The binder covered a surface of a bacterial YgiT-type zinc finger domain-containing protein made up of several strands, neighbouring loops and an acidic helix face. It was a nanobody of 113 residues, numbered here sequentially along the chain, as is the target. Every complex was modelled, so structures and binding outcomes alike are predictions rather than measurements.

Target: MKCMSCKYGEMEEAKTTYFAQLNDCYVIIENVPCMKCSQCGDEFLKSSAAEKIDDILDGIEKIASKIYILDYATAA

Starting binder: QVQLQESGGGLVQPGGSLRLSCAASGTSSIFYNVGWYRQAPGKERELVASITINGILAYAESVEGRFTISRDNVKNTLYLQMNSLKPEDTAMYYCRDRQTGSWGQGTQVTVSS

This is the structural model for those sequences.
């Protein structure tokens, strides 16, 4: 599969760390599955992973804490 | 306050191209995690493309290879380049600022012969 950004690299399975700054807190989600370009290093999430992350962030926005560090596999 | 204003929608024939823009104002910006979503009549709103503060990308499977998300931090503007448009891309397109959870007003894209 070719990289959508550079059009040259092959996409490889990898893990990445997702960062979000929200109004009330900071969120770090570790071990997020992604595809990484072997040439340019751009990282892509599947839409299902991006939507799961949206759900995780929506839940956190209702809780008053400053910093959350979560693992993708165990995050609700 | 941050306001998100989408523009660039319109009527286009299948195979055509459009470039959507989302302008943000104030000190809050499209610099953080941002994305494009769309909603067709009778359907749920779905993610089209997103980009994080550190550049992680996501695209809906149905738009991979055809759409490109980008942003210009100088102009405080998020873009969606849409190529090879299909009738199933017809929808109201929204930008979202994940920091505030805010949505824009939307811009209509209609792909019809």
């Amino acid at each position: 599969m070719k990289c959508m950004s550079c059009k040259y690299g092959e996409m490889e399975e990898a893990k990445t760390t997702y960062f979000a700054q929200l109004n009330d807190c900071y969120v770090i989600i570790e071990n997020v599955p992604c595809m990484k370009c072997s040439q340019c290093g751009d990282e892509f999430l599947k839409s299902s992973a991006a939507e799961k992350i949206d759900d995780i962030l929506d839940g956190i926005e209702k809780i008053a804490s400053k910093i959350y560090i979560l693992d993708y596999a165990t995050a609700a | 306050q941050v306001q998100l204003q989408e523009s660039g929608g319109g009527l286009v024939q299948p195979g055509g191209s459009l470039r959507l823009s989302c302008a943000a104002s104030g000190t809050s910006s499209i610099f953080y995690n941002v994305g494009w979503y769309r909603q067709a009549p009778g359907k749920e709103r779905e993610l089209v493309a997103s980009i994080t503060i550190n550049g992680i990308l996501a695209y809906a499977e149905s738009v991979e290879g055809r759409f490109t998300i980008s942003r210009d931090n100088v102009k405080n503007t998020l873009y969606l380049q849409m190529n090879s448009l299909k009738p199933e891309d017809t929808a109201m397109y929204y930008c979202r600022d994940r920091q505030t959870g805010s949505w824009g007003q939307g811009t209509q894209v209609t792909v019809s012969s």

At the start, the binder's CDR2 loop paired with the target strand at Glu43 and Leu45, and CDR1 reached target Tyr18 and Phe19. CDR3 extended from target Gln21 to the helix residues Asp54 and Asp58. This design was the first lead.

## Round 1: Arg98Gly

After Arg98Gly, the binder showed a predicted loss in affinity. In CDR3, the arginine had formed salt bridges with target Asp54 and Asp58 and lain against target Leu57. Glycine has no side chain to do either job, and the complex could no longer be modelled reliably. The starting design remained the current lead.

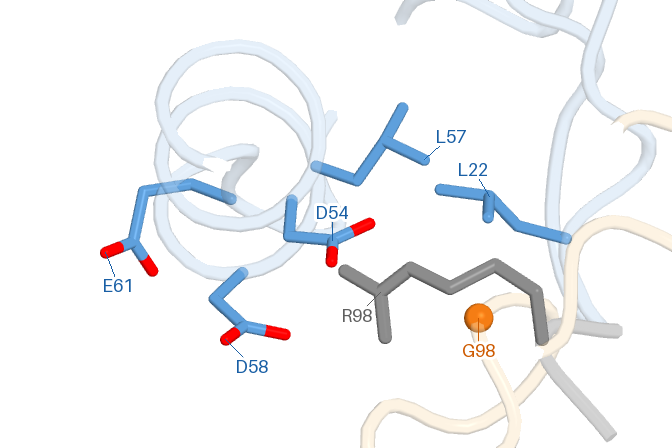
Arg98Gly near target Asp54, Leu57 and Asp58, with the old side chain in gray, the new residue in orange and target residues in blue. Each close-up shows one of several predicted models, with close polar atoms joined by dashes; the description keeps to bonds found in a majority of the models.

## Round 2: Tyr32Asn + Gly55Arg + Leu57Phe + Gly101Gln

Together, these changes strengthened the predicted interaction and were carried forward. In CDR2, Arg55 made a salt bridge with target Asp42, which glycine could not offer. Phe57 kept the main-chain hydrogen bonds to target Glu43 and Leu45 and the contact with Phe44, while also reaching Asp42. Asn32 in CDR1 gave up most of the tyrosine's contact with target Gln21, and Gln101 in CDR3 only grazed target Asp58. The CDR2 pair was a plausible source of the gain, though no change was isolated.

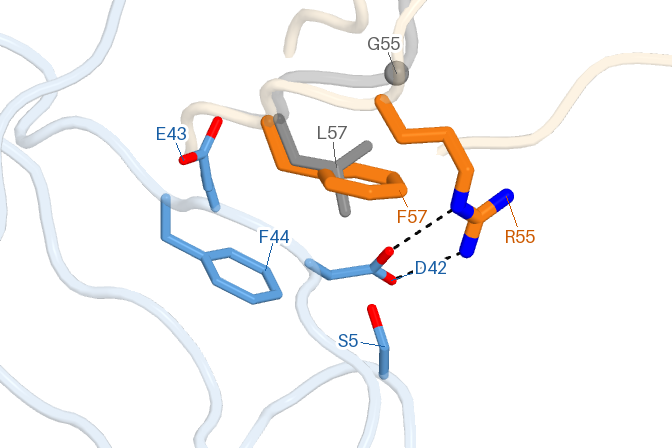
Leu57Phe and Gly55Arg beside target Asp42, Glu43 and Phe44.

## Round 3: Asn33Arg

The binder with Asn33Arg was a weaker predicted hit than the current lead. The arginine kept the hydrogen bond to target Tyr18 and added a salt bridge with target Asp54, but lost the bond to the main chain of target Phe19. Binder Arg96 also lost its pairing with target Asp58. A third arginine near these aspartates may have disturbed CDR3.

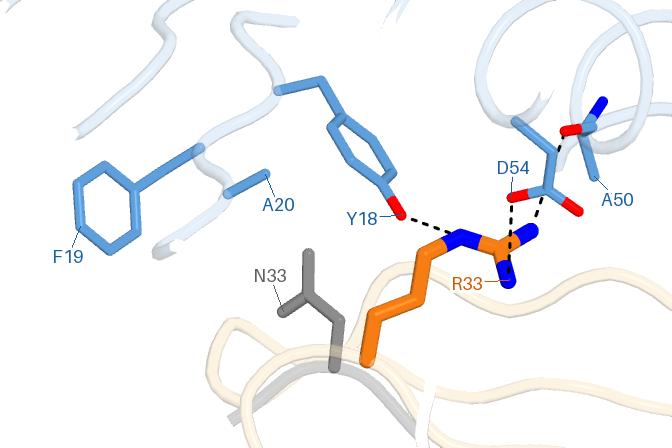
Asn33Arg with target Tyr18, Phe19 and Asp54.

## Round 4: Asn54Gln + Gln99Glu

Evaluation of Asn54Gln + Gln99Glu gave a tighter predicted binder, which became the current lead. In CDR2, the asparagine had scarcely reached target Thr17, whereas the longer glutamine hydrogen-bonded to the main chain of target Thr17 and Phe19. In CDR3, Glu99 traded contacts with target Leu22 and Asn23 for contact with Ala20 and a bond to the Gln21 main chain. Binder Arg98 gained a bond to the target Ala50 main chain but left Leu22, Leu57 and Asp58. Either change could have supplied the gain.

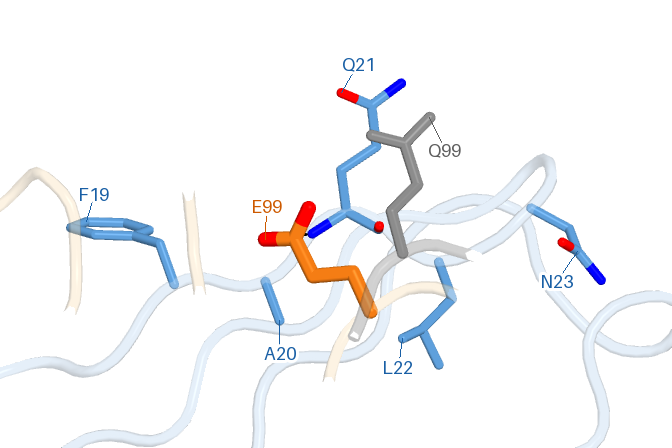
Gln99Glu along target Ala20, Gln21, Leu22 and Asn23.

## Round 5: Arg96His

After Arg96His, predicted affinity was about level with the current lead, which was kept. This CDR3 arginine had formed salt bridges with target Asp54 and Asp58, while histidine made no lasting contact. Binder Arg98 also lost its bond to target Ala50. The Arg96 salt bridges therefore appeared dispensable.

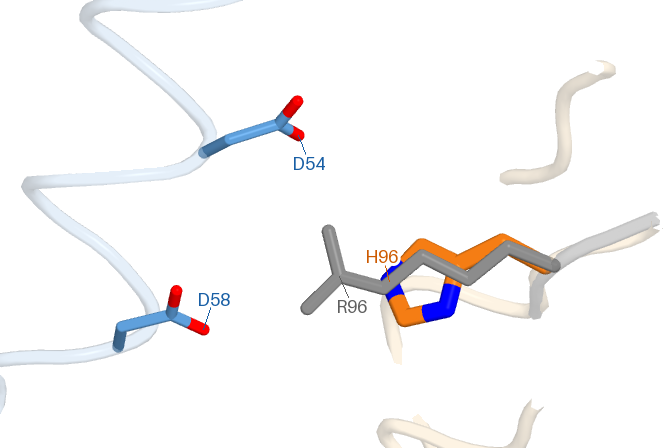
Arg96His opposite target Asp54 and Asp58.

## Round 6: Gln54Val + Glu99Tyr

This pair weakened the predicted interaction. Valine has no polar side chain, and it lost the bonds that Gln54 had made to target Thr17 and Phe19. Tyr99 lay along target Gln21 to Asn23, bonding to the Asn23 main chain instead of that of Gln21. The binder's framework residue Leu47 also lost contacts with target Ser47 and Glu51, so the cost may have been spread across several sites.

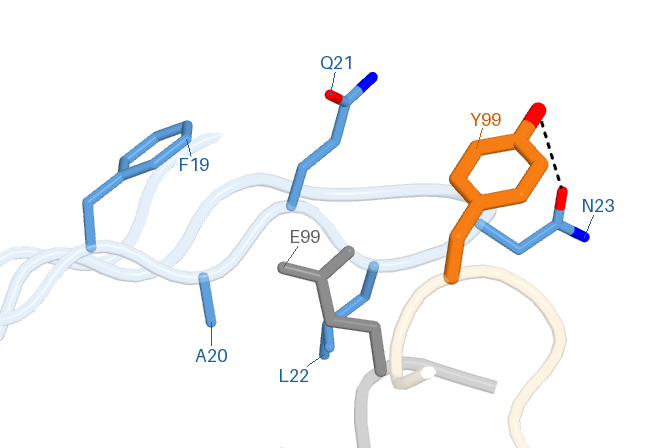
Glu99Tyr beside target Gln21, Leu22 and Asn23.

## Round 7: Arg96Leu

With Arg96Leu, the binder ranked as a weaker predicted hit than the current lead. Leucine lost the salt bridges to target Asp54 and Asp58, just as histidine had, so the contacts did not explain the difference. A polar residue may simply have been easier to accommodate beside the acidic helix.

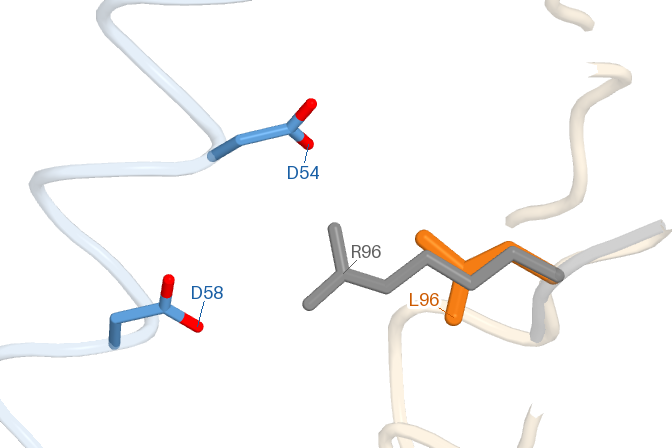
Arg96Leu facing target Asp54 and Asp58.

## Round 8: Phe57Asp

Phe57Asp produced a much looser predicted binder. The aspartate still touched target Phe44 and bonded to the Leu45 main chain, but lost Asp42 and the bond to Glu43. Binder Arg55 lost its hold on the same two target residues. A negative charge beside an acidic stretch, replacing a large nonpolar ring, probably loosened the strand pairing.

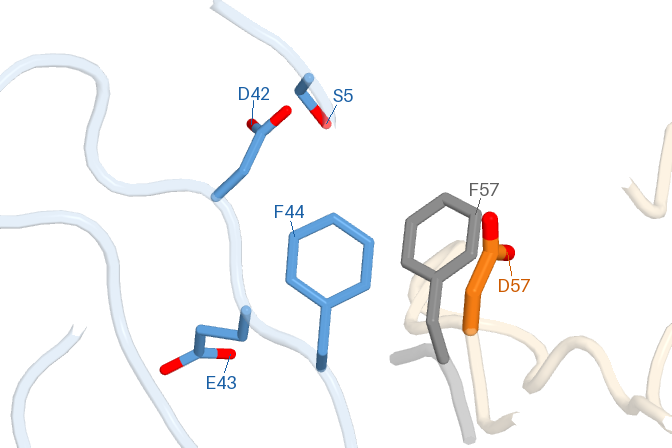
Phe57Asp next to target Asp42, Glu43 and Phe44.

## Round 9: Arg55Gly + Tyr59Leu

After these CDR2 changes, predicted affinity fell far below that of the current lead. Glycine gave up the salt bridge with target Asp42 and the main-chain bond to Glu43. Leu59 still touched target Met4 but no longer reached Phe44. Both ends of the paired segment thus lost contacts, and their shares of the cost could not be separated.

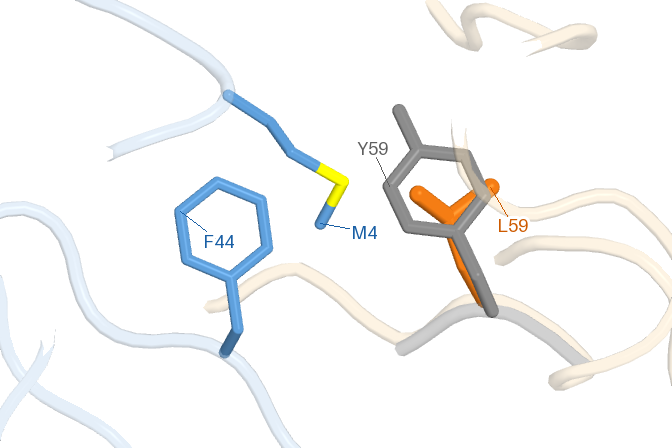
Tyr59Leu near target Met4 and Phe44.

## Round 10: Thr52Trp + Arg55Tyr + Ala58Ile + Glu99Met

This set greatly weakened the predicted interaction, and no dependable model of the complex emerged. Thr52 and Ala58 in CDR2 had rested against target Tyr18 and Leu45, respectively, where larger side chains may not have fitted. The set also removed the charge that paired with target Asp42 and replaced the glutamate beside target Gln21, so no single cause could be assigned.

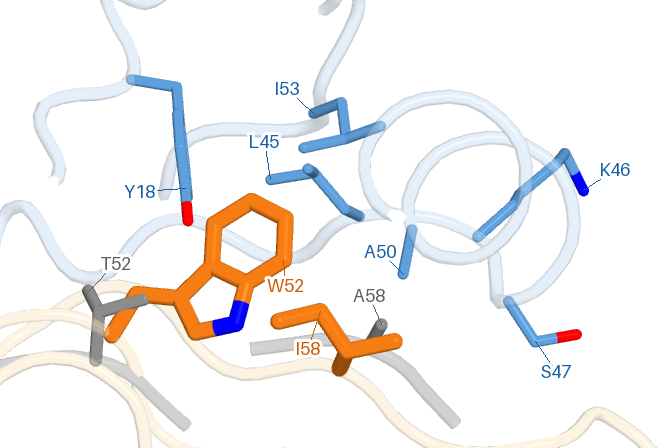
Ala58Ile and Thr52Trp with target Tyr18, Leu45 and Ala50.

## Round 11: Gln54Met + Arg55Tyr

The binder carrying this pair was a weaker predicted hit than the current lead. Methionine resembles glutamine in length but lacks its amide, and it lost the bonds to target Thr17 and Phe19. Tyr55 kept the main-chain bond to target Glu43 but lost the salt bridge with Asp42. Either polar loss could have accounted for the result.

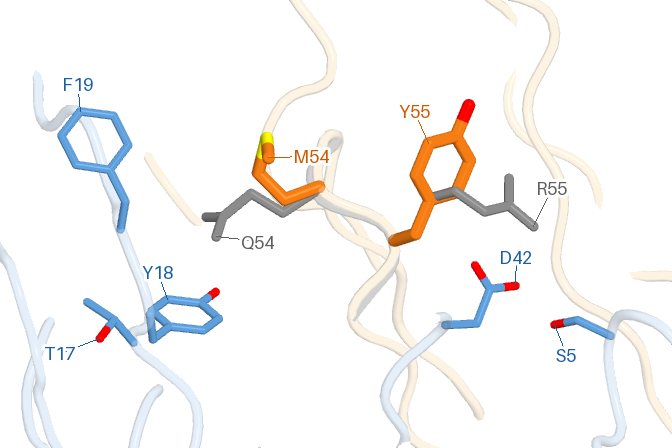
Arg55Tyr and Gln54Met near target Thr17, Phe19 and Asp42.

## Round 12: Asn33Trp + Ser50Met + Ile56Lys + Arg98Lys

These changes yielded a far looser predicted binder. Trp33 spread over target Tyr18 and the helix but lost the hydrogen bond to Tyr18. In CDR2, Met50 made only marginal contact, as serine had, while Lys56 left target Leu45 for Thr16 to Tyr18 and a salt bridge with Glu43. Lys98 paired with target Asp54 and Asp58 but lost the bonds to Tyr18 and Ala50. The new contacts apparently did not compensate for those displaced.

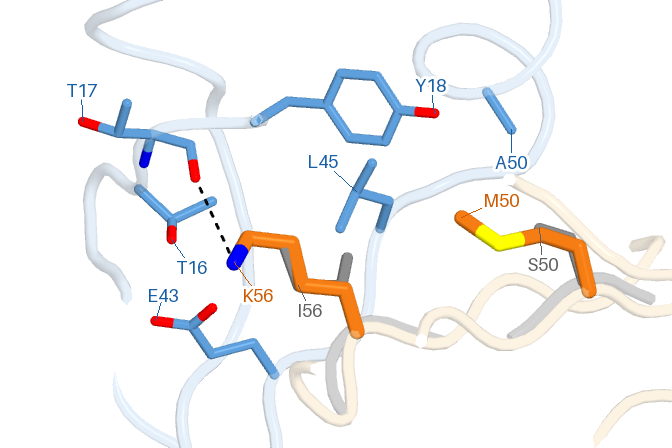
Ile56Lys and Ser50Met among target Thr16, Tyr18, Glu43, Leu45 and Ala50.

## Round 13: Asn33Asp + Ser50Asn + Tyr59Phe + Arg98Ala

After this set, the binder showed a large predicted loss in affinity. Asp33 kept the bond to target Tyr18, Phe59 kept contact with target Met4 and Phe44, and Asn50 lost only a faint contact. Ala98, however, lost the arginine's links to target Tyr18, Ala50 and Asp54. That was a likely contributor given round 1, although Asp33 also brought negative charge near the acidic helix.

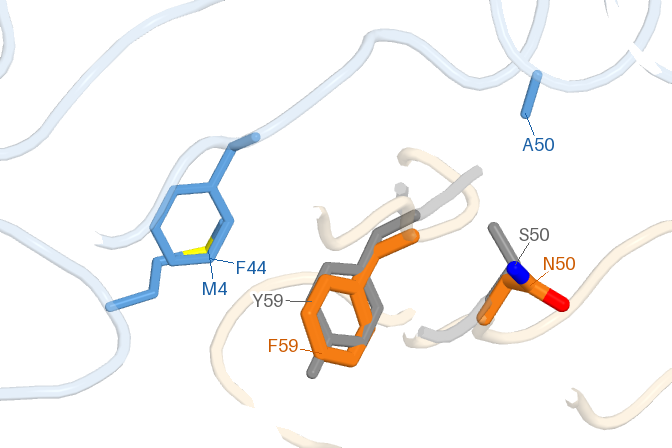
Tyr59Phe and Ser50Asn with target Met4, Phe44 and Ala50.

## Round 14: Thr52Ser + Asn54 position, Gln54Phe

Thr52Ser + Gln54Phe weakened the predicted interaction. Serine preserved the contact with target Tyr18. Phe54 leaned against target Phe19 but could not reproduce the glutamine's hydrogen bonds to Thr17 and Phe19. As with valine and methionine, the result suggested a preference for a polar side chain here, though none was tested alone.

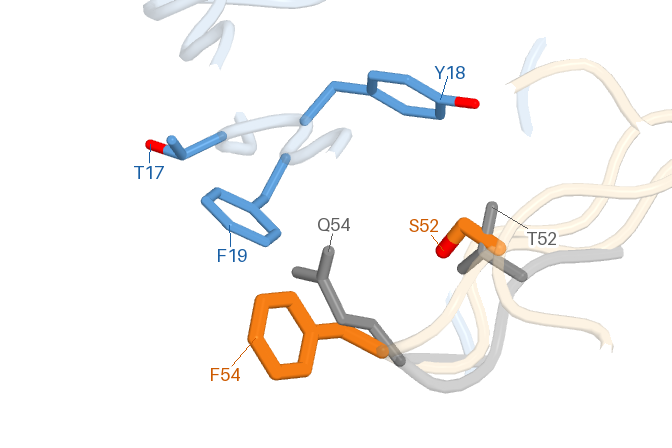
Gln54Phe and Thr52Ser beside target Thr17, Tyr18 and Phe19.

## Round 15: Ile30Arg

The binder with Ile30Arg was a stronger predicted hit and became the current lead. Neither residue at this CDR1 position made a lasting contact with the target. Binder Arg96 lost its salt bridge with target Asp54, and Arg98 its bond to target Ala50, so the contacts did not explain the gain. Longer-range attraction to the acidic target was one possibility.

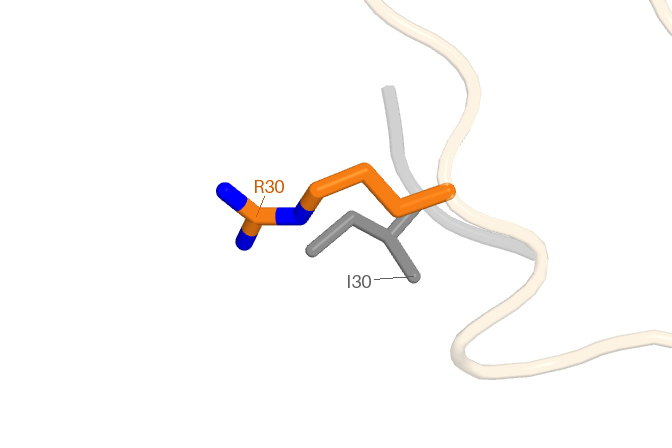
Ile30Arg, with no target residue close enough to be drawn.

## Round 16: Arg96Lys + Glu99Asp

Evaluation of this pair gave a looser predicted binder than the current lead. Lysine kept the positive charge but lost the salt bridge with target Asp58 and only brushed Asp54. The shorter Asp99 stayed against target Ala20 and Gln21 but lost the bond to the Gln21 main chain. Since histidine had been tolerated at position 96, the aspartate was the likelier cause.

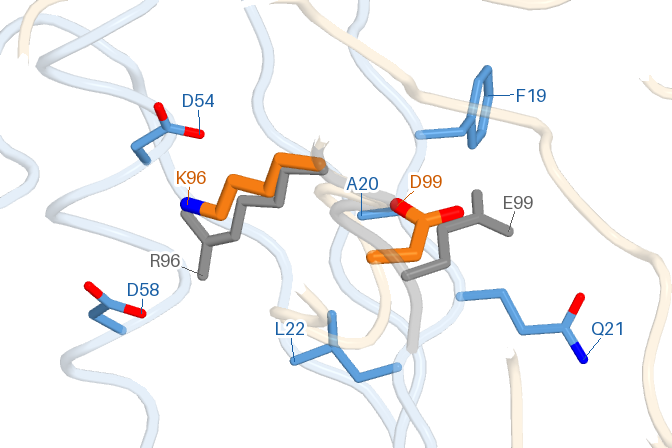
Glu99Asp and Arg96Lys with target Ala20, Gln21, Asp54 and Asp58.

## Round 17: Tyr59Leu + Glu99Asp

After Tyr59Leu + Glu99Asp, predicted affinity was lower than that of the current lead. Leucine kept the tyrosine's contact with target Met4. Asp99 again lost the bond to target Gln21, and this time its contact with Ala20 too. Glutamate's extra reach may have mattered, though a cost from leucine could not be excluded.

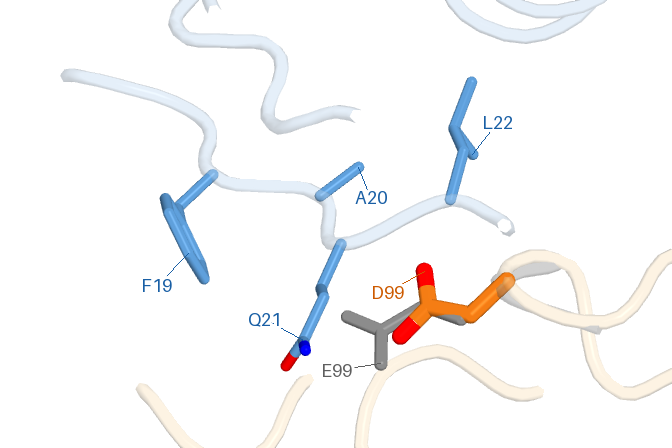
Glu99Asp along target Phe19, Ala20, Gln21 and Leu22.

## Round 18: Thr52Gln + Arg55Tyr + Arg96Asn + Arg98Leu

These changes sharply weakened the predicted interaction and left the binder without a reliable placement. They removed the arginines that had paired with target Asp42, Asp58 and Asp54, and altered the threonine against target Tyr18. Losing so much complementary charge probably contributed, but individual effects were not resolved.

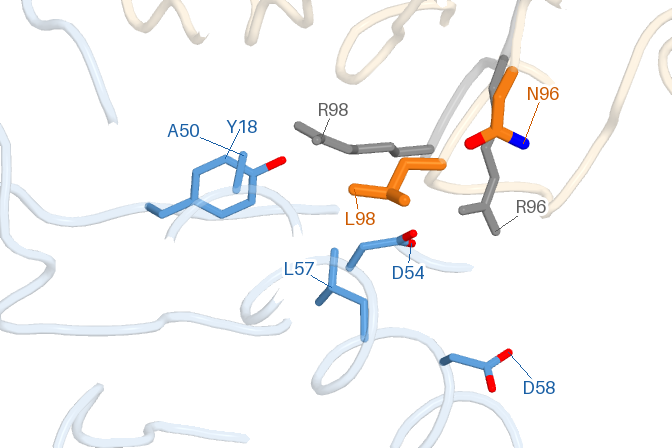
Arg98Leu and Arg96Asn near target Tyr18, Asp54 and Asp58.

## Round 19: Asn33Leu + Gln101Glu

With this pair, the binder was a weaker predicted hit than the current lead. Leu33 touched target Tyr18 and Ala20 but lost the hydrogen bonds to Tyr18 and Phe19. Glu101, replacing a glutamine with only slight contacts, formed a salt bridge with target Lys62 but sat near the like-charged Asp24. Binder Leu47 also lost target Ser47 and Glu51. Lost hydrogen bonds and repulsion were both plausible costs.

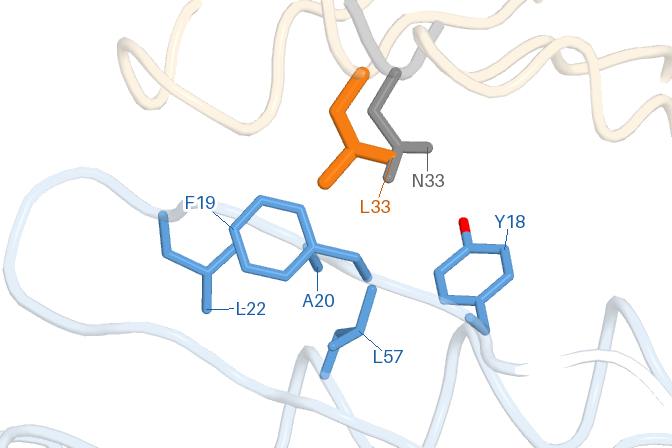
Asn33Leu with target Tyr18, Phe19 and Ala20.

## Final design and target preferences

The best design overall came from round 15 and carried Ile30Arg + Tyr32Asn + Asn54Gln + Gly55Arg + Leu57Phe + Gln99Glu + Gly101Gln. It was predicted to bind far better than the starting design, with a confidently modelled interface.

Final binder: QVQLQESGGGLVQPGGSLRLSCAASGTSSRFNNVGWYRQAPGKERELVASITIQRIFAYAESVEGRFTISRDNVKNTLYLQMNSLKPEDTAMYYCRDRETQSWGQGTQVTVSS

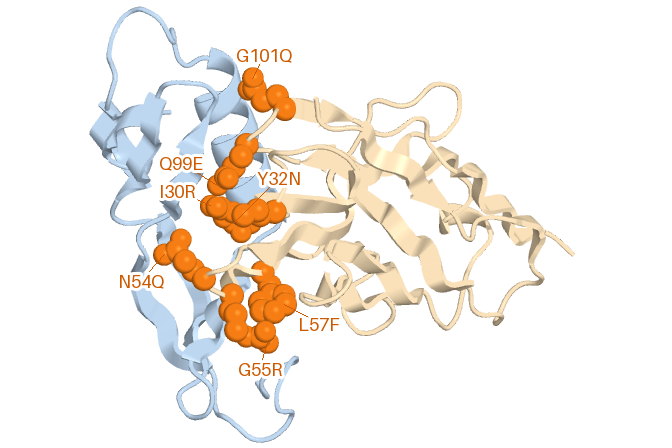
The final complex, with the target in pale blue, the binder in pale orange and side chains that differ from the start as orange spheres.

The predictions favored a binder that paired CDR2 with the target strand from Asp42 to Leu45, using arginine at position 55 and a large nonpolar residue at 57. They also favored arginine at 98 against target Asp54 and Tyr18, and a small amide at 33 to bond with target Tyr18 and Phe19. Binder Tyr37 and Leu47 lay against the helix and Tyr59 and Glu64 against target Met4, although of these only Tyr59 was varied.

Support for Gln54 and Glu99 along the target's Thr17 to Gln21 stretch came only from combined changes, and the final model no longer showed the Gln54 bonds. Position 96 accepted arginine or histidine better than leucine, and arginine at 30 helped without a steady contact. The clearest changes to avoid were an acid at 57 and removal of the side chain at 98. Bulk at 52 and 58 and nonpolar residues at 33 and 54 also accompanied predicted losses, and a new salt bridge was no assurance of a gain when existing contacts were displaced.